A cysteine lay at the heart of this binding site, on a helix it shared with aromatic and acidic residues. The target was the cyclic-phosphate processing receiver domain-containing protein from Rikenellaceae, and the binder was a nanobody.

Target sequence: MKTYKVLLDDYRNPEDVYYLTHDEVYLEQGWLVVRSFEELTANISGYYHRGAFPYLVSFDSAISTMHLSRDSGSVETFVEKTAVDCACWLAEYVAKYALELPEVRVHSSDDEAAKSILKVFDAFKEKK

Starting nanobody: QVQLVESGGGLVQPGGSLRLSCVDSRSLLSKSRTNWYRQAPGKERELVAALDLFGVEIYADSVKGRFTISRDNAKNTVYLQMRDLKPEDTAVYYCNLFDYLSDELGPWGQGTQVTVSS

Structure prediction before any mutation:
Amino acid sequence: MKTYKVLLDDYRNPEDVYYLTHDEVYLEQGWLVVRSFEELTANISGYYHRGAFPYLVSFDSAISTMHLSRDSGSVETFVEKTAVDCACWLAEYVAKYALELPEVRVHSSDDEAAKSILKVFDAFKEKK
Amino acid sequence: QVQLVESGGGLVQPGGSLRLSCVDSRSLLSKSRTNWYRQAPGKERELVAALDLFGVEIYADSVKGRFTISRDNAKNTVYLQMRDLKPEDTAVYYCNLFDYLSDELGPWGQGTQVTVSS
């Protein structure tokens, strides 16, 4: 069943990513855009409670730790988070609820940062 | 009652090295991001390094190339190897755990003092 796709990017929309990648998937409808770890986790978990889980998640590798630090609502819960932390959360969420891992892409021009994100999912698949 | 225990701090000269240890008796290291923070007097606690549960390392720009985080699962220990230490590295160093699913930091240890002075 077709549900939705997620774009994690702190400033781009799917059309912008199309011009970066030339992948026509980014011109399709059904994208949910999230700008931070907190938006990613709240939206994916919220939609799951309503019976929907994404079939594709596309990561920007350049989520700023500075940007994430402003999202803390409490000093006691403040944690600097990156795109790698987003990947780890998704893998742990999938494992917790015995879900199928969505198709994962990285839409970044930074090969080193992209490798870090993909390493999470490669390691997750080997454990499972 | 279970807590993280930091050790390995001390007084060193600029350019010196120290290895900090963080021991977790609850064996939660494999389910959490492990973080090293530091706090200098009068400053906010800042993230220095992190190691995710899949082995990806994260460093603050100020310590890249000088600090290395690692884990020994058999000893329930995470290390912070600090090299080429500078006076601005002087701080109390803390480790803690971040749980991705609850979005919560775990307990703090007592910390270990690192002092870099000529």

All structures were modelled, and each effect came from comparing predicted interfaces rather than from measurement. Numbering is sequential along each chain. Every substitution was made in the nanobody, always on the best design so far, called the parent.

At the start, binder Asp52, Phe54 and Tyr100 surrounded the target's Cys88, while binder Arg33 formed a salt bridge with target Asp85.

## Mutant 1

Introducing Asp52 to Leu, Phe54 to Leu, Tyr100 to Lys and Asp103 to Pro greatly decreased predicted affinity. No reliable pose emerged. The mutant had given up both aromatic rings beside target Cys88 and a salt bridge to target Lys81, so no single substitution could be blamed.

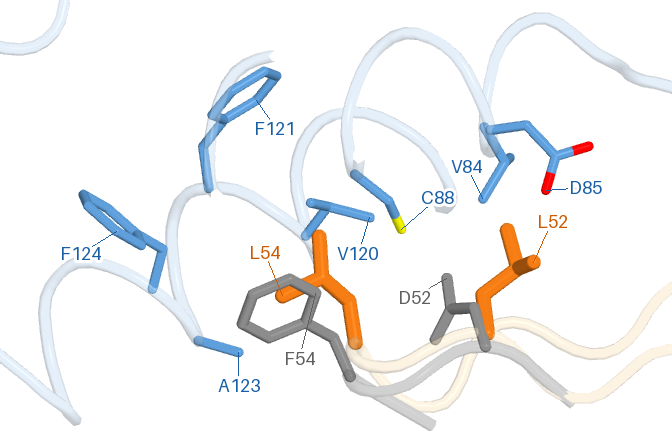
Phe54 to Leu and Asp52 to Leu are overlaid on the parent's pose near target Cys88 and Phe124, with old side chains gray, new ones orange and target residues blue. Throughout, dashed lines are the polar contacts of just the one model drawn; the text goes by what most predictions agree on, which may be fewer bonds.

## Mutant 2

With Gly55 to Lys, the binder was a far weaker predicted hit than the parent. The glycine, in CDR2, had only grazed target Lys119, and the mutant could not be placed with confidence. Perhaps the loop needed glycine's flexibility or small size.

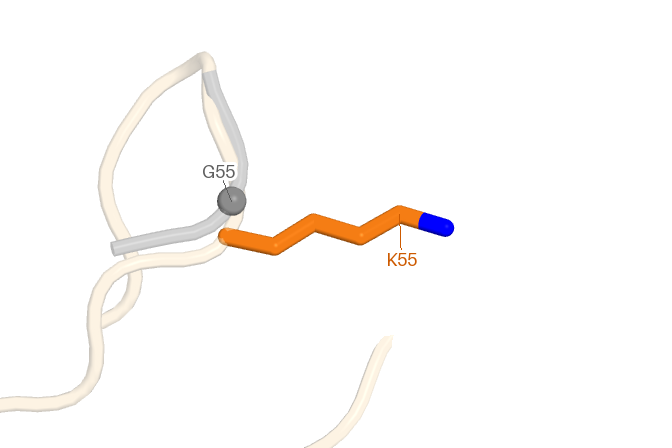
Gly55 to Lys is shown, with no target residue close enough to draw.

## Mutant 3

The sequence containing Phe54 to Tyr and Glu104 to Arg was predicted to bind more tightly. Tyr54 kept the ring's packing against target Cys88, Ala91, Val120, Ala123 and Phe124, and added a hydrogen bond to Glu92. Position 104 made no steady contact before or after. The new bond was a plausible cause, although the substitutions came together. Both were carried forward.

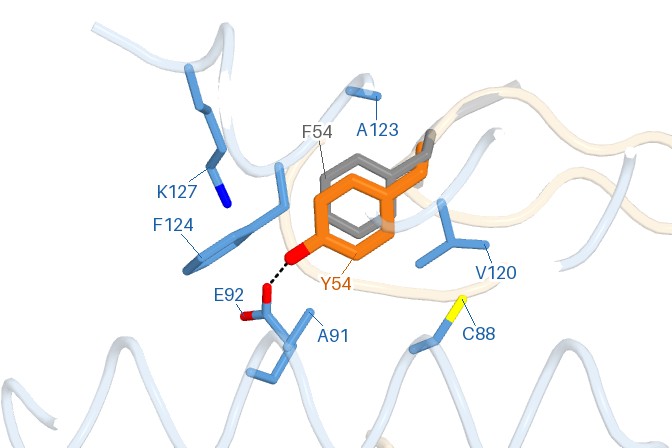
Phe54 to Tyr is shown among target Cys88, Glu92, Val120 and Phe124.

## Mutant 4

The variant with Tyr100 to Glu, Asp103 to Thr, Leu105 to Tyr and Pro107 to Ala was judged far worse in modelled binding. It had no dependable pose. Tyr100 had packed against target Phe37, Cys88 and Trp89 and hydrogen-bonded to Asp85. Glutamate there might have repelled that aspartate, though the other CDR3 changes could also have contributed.

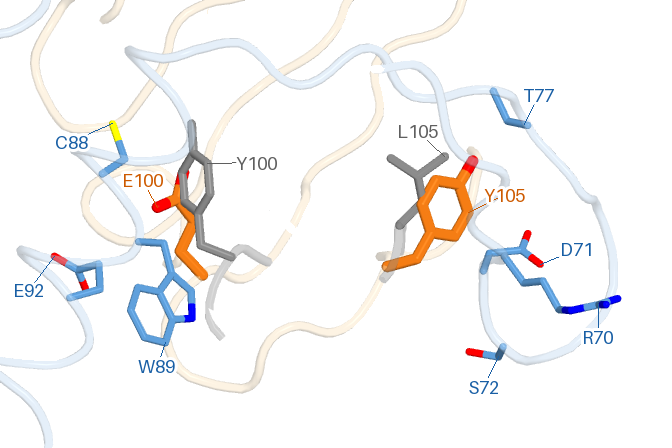
Leu105 to Tyr and Tyr100 to Glu are overlaid on the parent's pose near target Asp71, Thr77, Cys88 and Trp89.

## Mutant 5

Introducing Asp52 to Asn increased predicted affinity, and this mutant became the parent. Both side chains packed on target Cys88, but binder Leu53 gained a backbone hydrogen bond to target Lys127, and Tyr54 now also packed on target Glu92. A neutral amide of the same size probably suited a helix bearing Asp85 and Glu92 better than another negative charge.

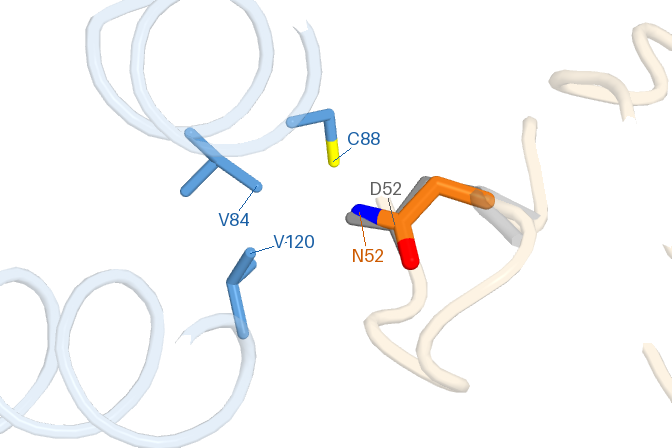
Asp52 to Asn is shown beside target Val84, Cys88 and Val120.

## Mutant 6

Reverting Tyr54 to Phe gave a much weaker predicted hit. Without the hydroxyl, the hydrogen bond to target Glu92 vanished, as did packing on Ala91 and Phe124. Neighbouring CDR2 residues lost their hold on target Lys119 and Lys127, and new contacts elsewhere did not compensate. The hydroxyl appeared to help seat the whole loop in this parent.

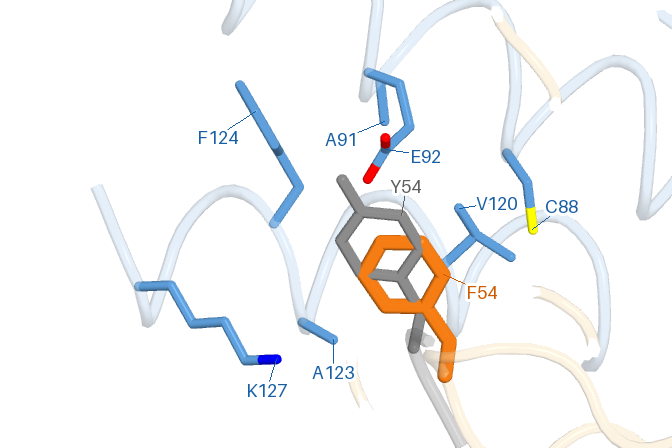
Tyr54 to Phe is shown among target Cys88, Ala91, Glu92 and Phe124.

## Mutant 7

The sequence containing Arg33 to Gly, Leu53 to Thr, Tyr100 to Asp and Leu105 to Tyr was expected to bind far more loosely. Its placement was unresolved. Binder Arg33 and Tyr100 had both bonded to target Asp85, so removing them and adding an acid nearby was a likely, though unisolated, cause.

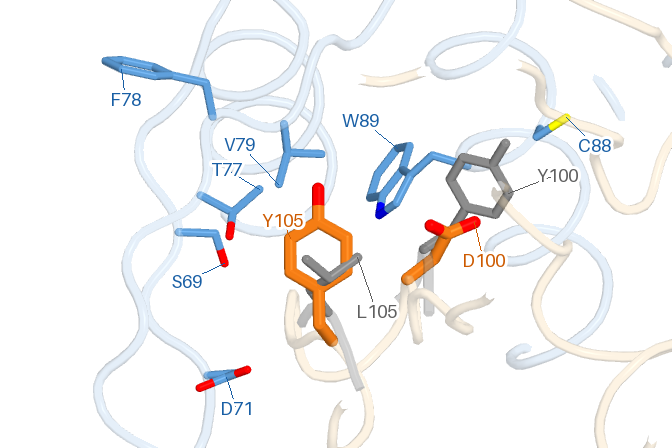
Tyr100 to Asp and Leu105 to Tyr are overlaid on the parent's pose near target Thr77, Val79, Cys88 and Trp89.

## Mutant 8

The variant with Leu53 to Pro, Ile58 to Ser, Leu105 to Val and Gly106 to Thr was judged better in predicted binding. Leu105 had rested on target Thr77 and Val79, whereas Val105 packed on Ser69 and Asp71 and made a backbone-to-backbone hydrogen bond with Arg70. Binder Asp103 and Arg104 gained hydrogen bonds to that same strand.

Pro53 gave up the leucine's contacts, and positions 58 and 106 hardly engaged the target. Closer pairing of CDR3 with the strand may have explained the gain, but no substitution was isolated. All four entered the parent.

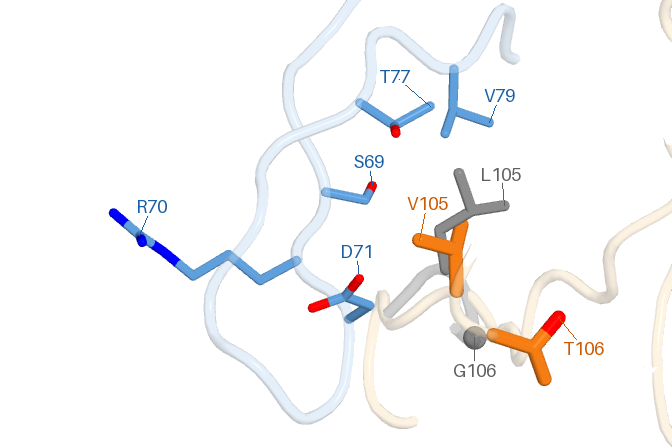
Leu105 to Val and Gly106 to Thr are shown along target Ser69, Arg70 and Asp71.

## Mutant 9

Introducing Asp103 to Tyr left predicted affinity about the same. The salt bridge to target Lys81 gave way to packing on Phe37, Thr41 and Trp89, with a hydrogen bond to Trp89. Binder Leu101 and Arg104 lost contacts, so gains and losses seemed to cancel. The parent kept Asp103.

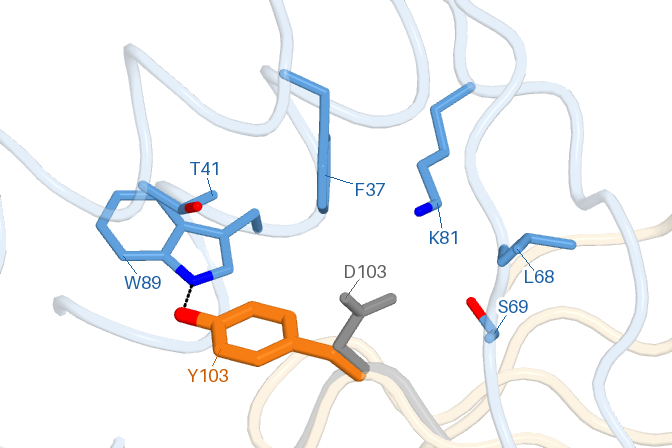
Asp103 to Tyr is shown near target Phe37, Thr41, Lys81 and Trp89.

## Mutant 10

With Val105 to Thr, the binder was a comparable predicted hit. The similarly shaped threonine packed on target Thr77 instead of Ser69 and Asp71, and the hydrogen bonds to the backbone of target Arg70 and Asp71 disappeared. The contacts did not explain why this cost so little. Val105 stayed.

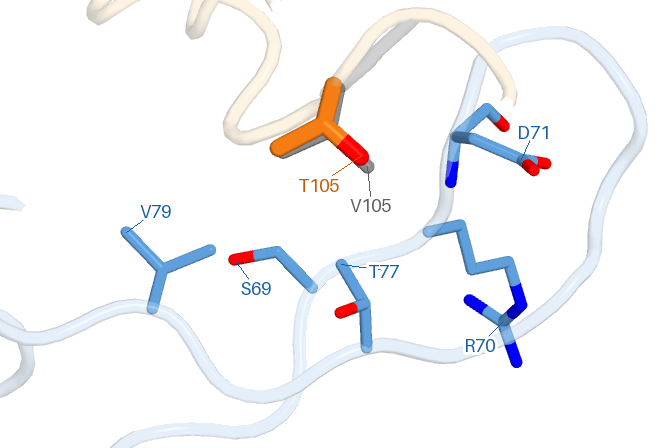
Val105 to Thr is shown near target Ser69, Arg70, Asp71 and Thr77.

## Mutant 11

The sequence containing Phe98 to Lys and Val105 to Tyr was predicted to bind much more loosely. Phe98 had packed on target Phe37, Val79 and Lys81, but the lysine only brushed the like-charged Lys81. Tyr105 left its strand contacts for a hydrogen bond to target Glu80, and the pose shifted. Lost hydrophobic packing, extra bulk or both could have been responsible.

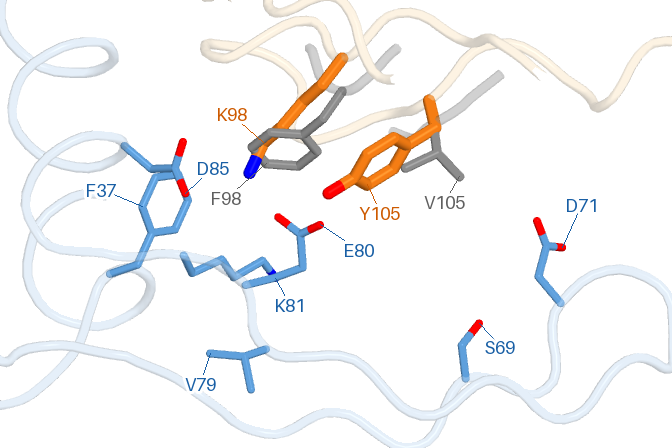
Val105 to Tyr and Phe98 to Lys are shown near target Phe37, Val79, Glu80 and Lys81.

## Mutant 12

The variant with Leu101 to Glu and Thr106 to Pro was judged far worse in computed binding. Glu101 formed a salt bridge with target Lys96 but abandoned the leucine's packing on Trp89, Glu92 and Tyr93. Pro106 still just skimmed target Asp71, while the preceding residues lost their hydrogen bonds to the strand. The salt bridge apparently could not repay these combined losses.

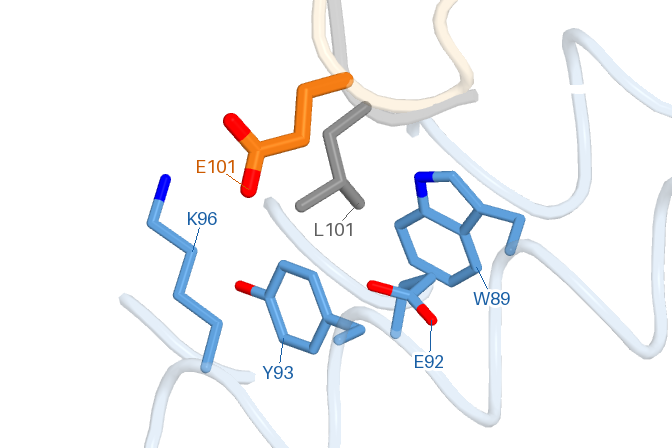
Leu101 to Glu is shown beside target Trp89, Glu92, Tyr93 and Lys96.

## Mutant 13

Introducing Tyr54 to Asn sharply decreased predicted affinity. Asparagine touched only target Val120, hydrogen-bonding to its backbone, and no longer reached Cys88, Glu92 or Phe124. Together with the phenylalanine result, this suggested that the pocket rewarded a ring and a polar tip together.

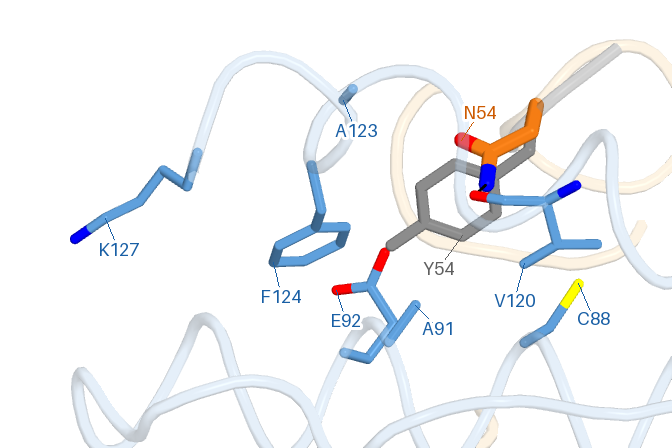
Tyr54 to Asn is shown among target Cys88, Glu92, Val120 and Phe124.

## Mutant 14

With Leu101 to Gly, Asp103 to Phe, Val105 to Phe and Thr106 to His, the binder was a far weaker predicted hit. No trustworthy pose was found. Glycine removed the side chain covering target Trp89 and Tyr93, and the new rings may have crowded the target's strand. Their separate effects remained unknown.

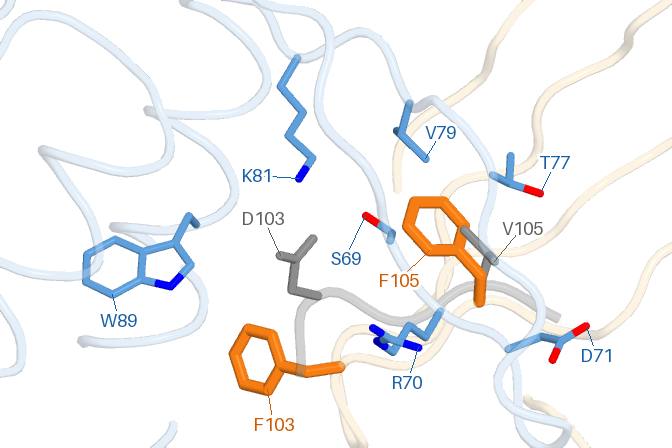
Asp103 to Phe and Val105 to Phe are overlaid on the parent's pose near target Ser69, Asp71, Lys81 and Trp89.

## Mutant 15

The sequence containing Gly55 to Asp, Val56 to Ile, Phe98 to His and Asp103 to Glu was predicted to bind more loosely. Asp55 lost the glycine's backbone hydrogen bond to target Lys119, and Ile56 lost contact with target Ser116. His98 hydrogen-bonded to target Lys81 but left Phe37 and Val79. Glu103 traded its salt bridge for hydrogen bonds to target Thr41 and His67. The new polar contacts seemed not to offset the losses.

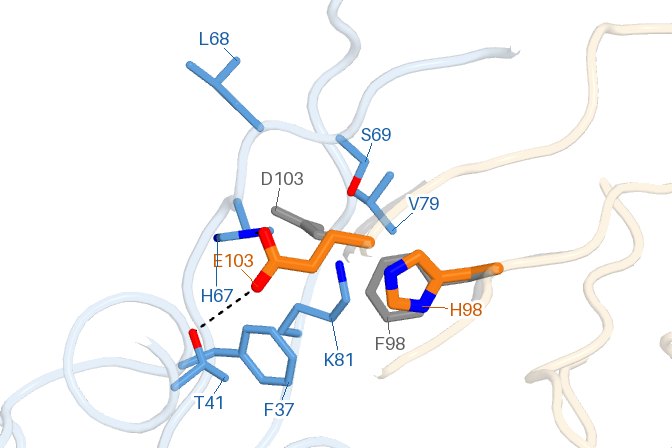
Asp103 to Glu and Phe98 to His are shown near target Phe37, Thr41, His67 and Lys81.

## What the target asked of a binder

The best design was mutant 8, which also carried the substitutions of mutants 3 and 5. Its modelled interface was confident, and its predicted binding was far better than that of the starting nanobody.

Final nanobody: QVQLVESGGGLVQPGGSLRLSCVDSRSLLSKSRTNWYRQAPGKERELVAALNPYGVESYADSVKGRFTISRDNAKNTVYLQMRDLKPEDTAVYYCNLFDYLSDRVTPWGQGTQVTVSS

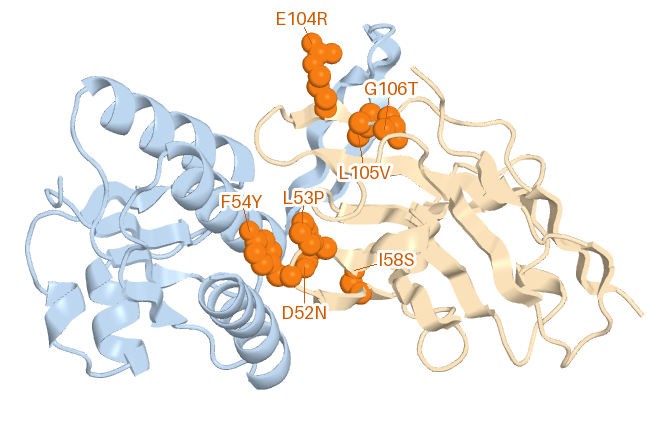
The final complex is shown with the target pale blue, the binder pale orange and side chains that differ from the start as orange spheres.

In CDR2, the predictions favored tyrosine at 54, filling the pocket by target Cys88 and Phe124 while bonding to Glu92. They also preferred neutral asparagine to aspartate at 52, and glycine at 55.

Binder Arg33 and Tyr100 held target Asp85, while Phe98, Tyr100 and Leu101 covered the hydrophobic surface around target Phe37, Val79, Trp89 and Tyr93. The predictions favored keeping these residues, although they were only ever replaced alongside others. Position 103 accepted aspartate or tyrosine, and 105 suited a small branched side chain, valine or threonine.

The predictions argued against losing the ring or hydroxyl at 54 and against lysine at 55. Less certainly, because the evidence came from combined substitutions, they disfavored charges at 98, 100 or 101 and aromatic bulk at 105.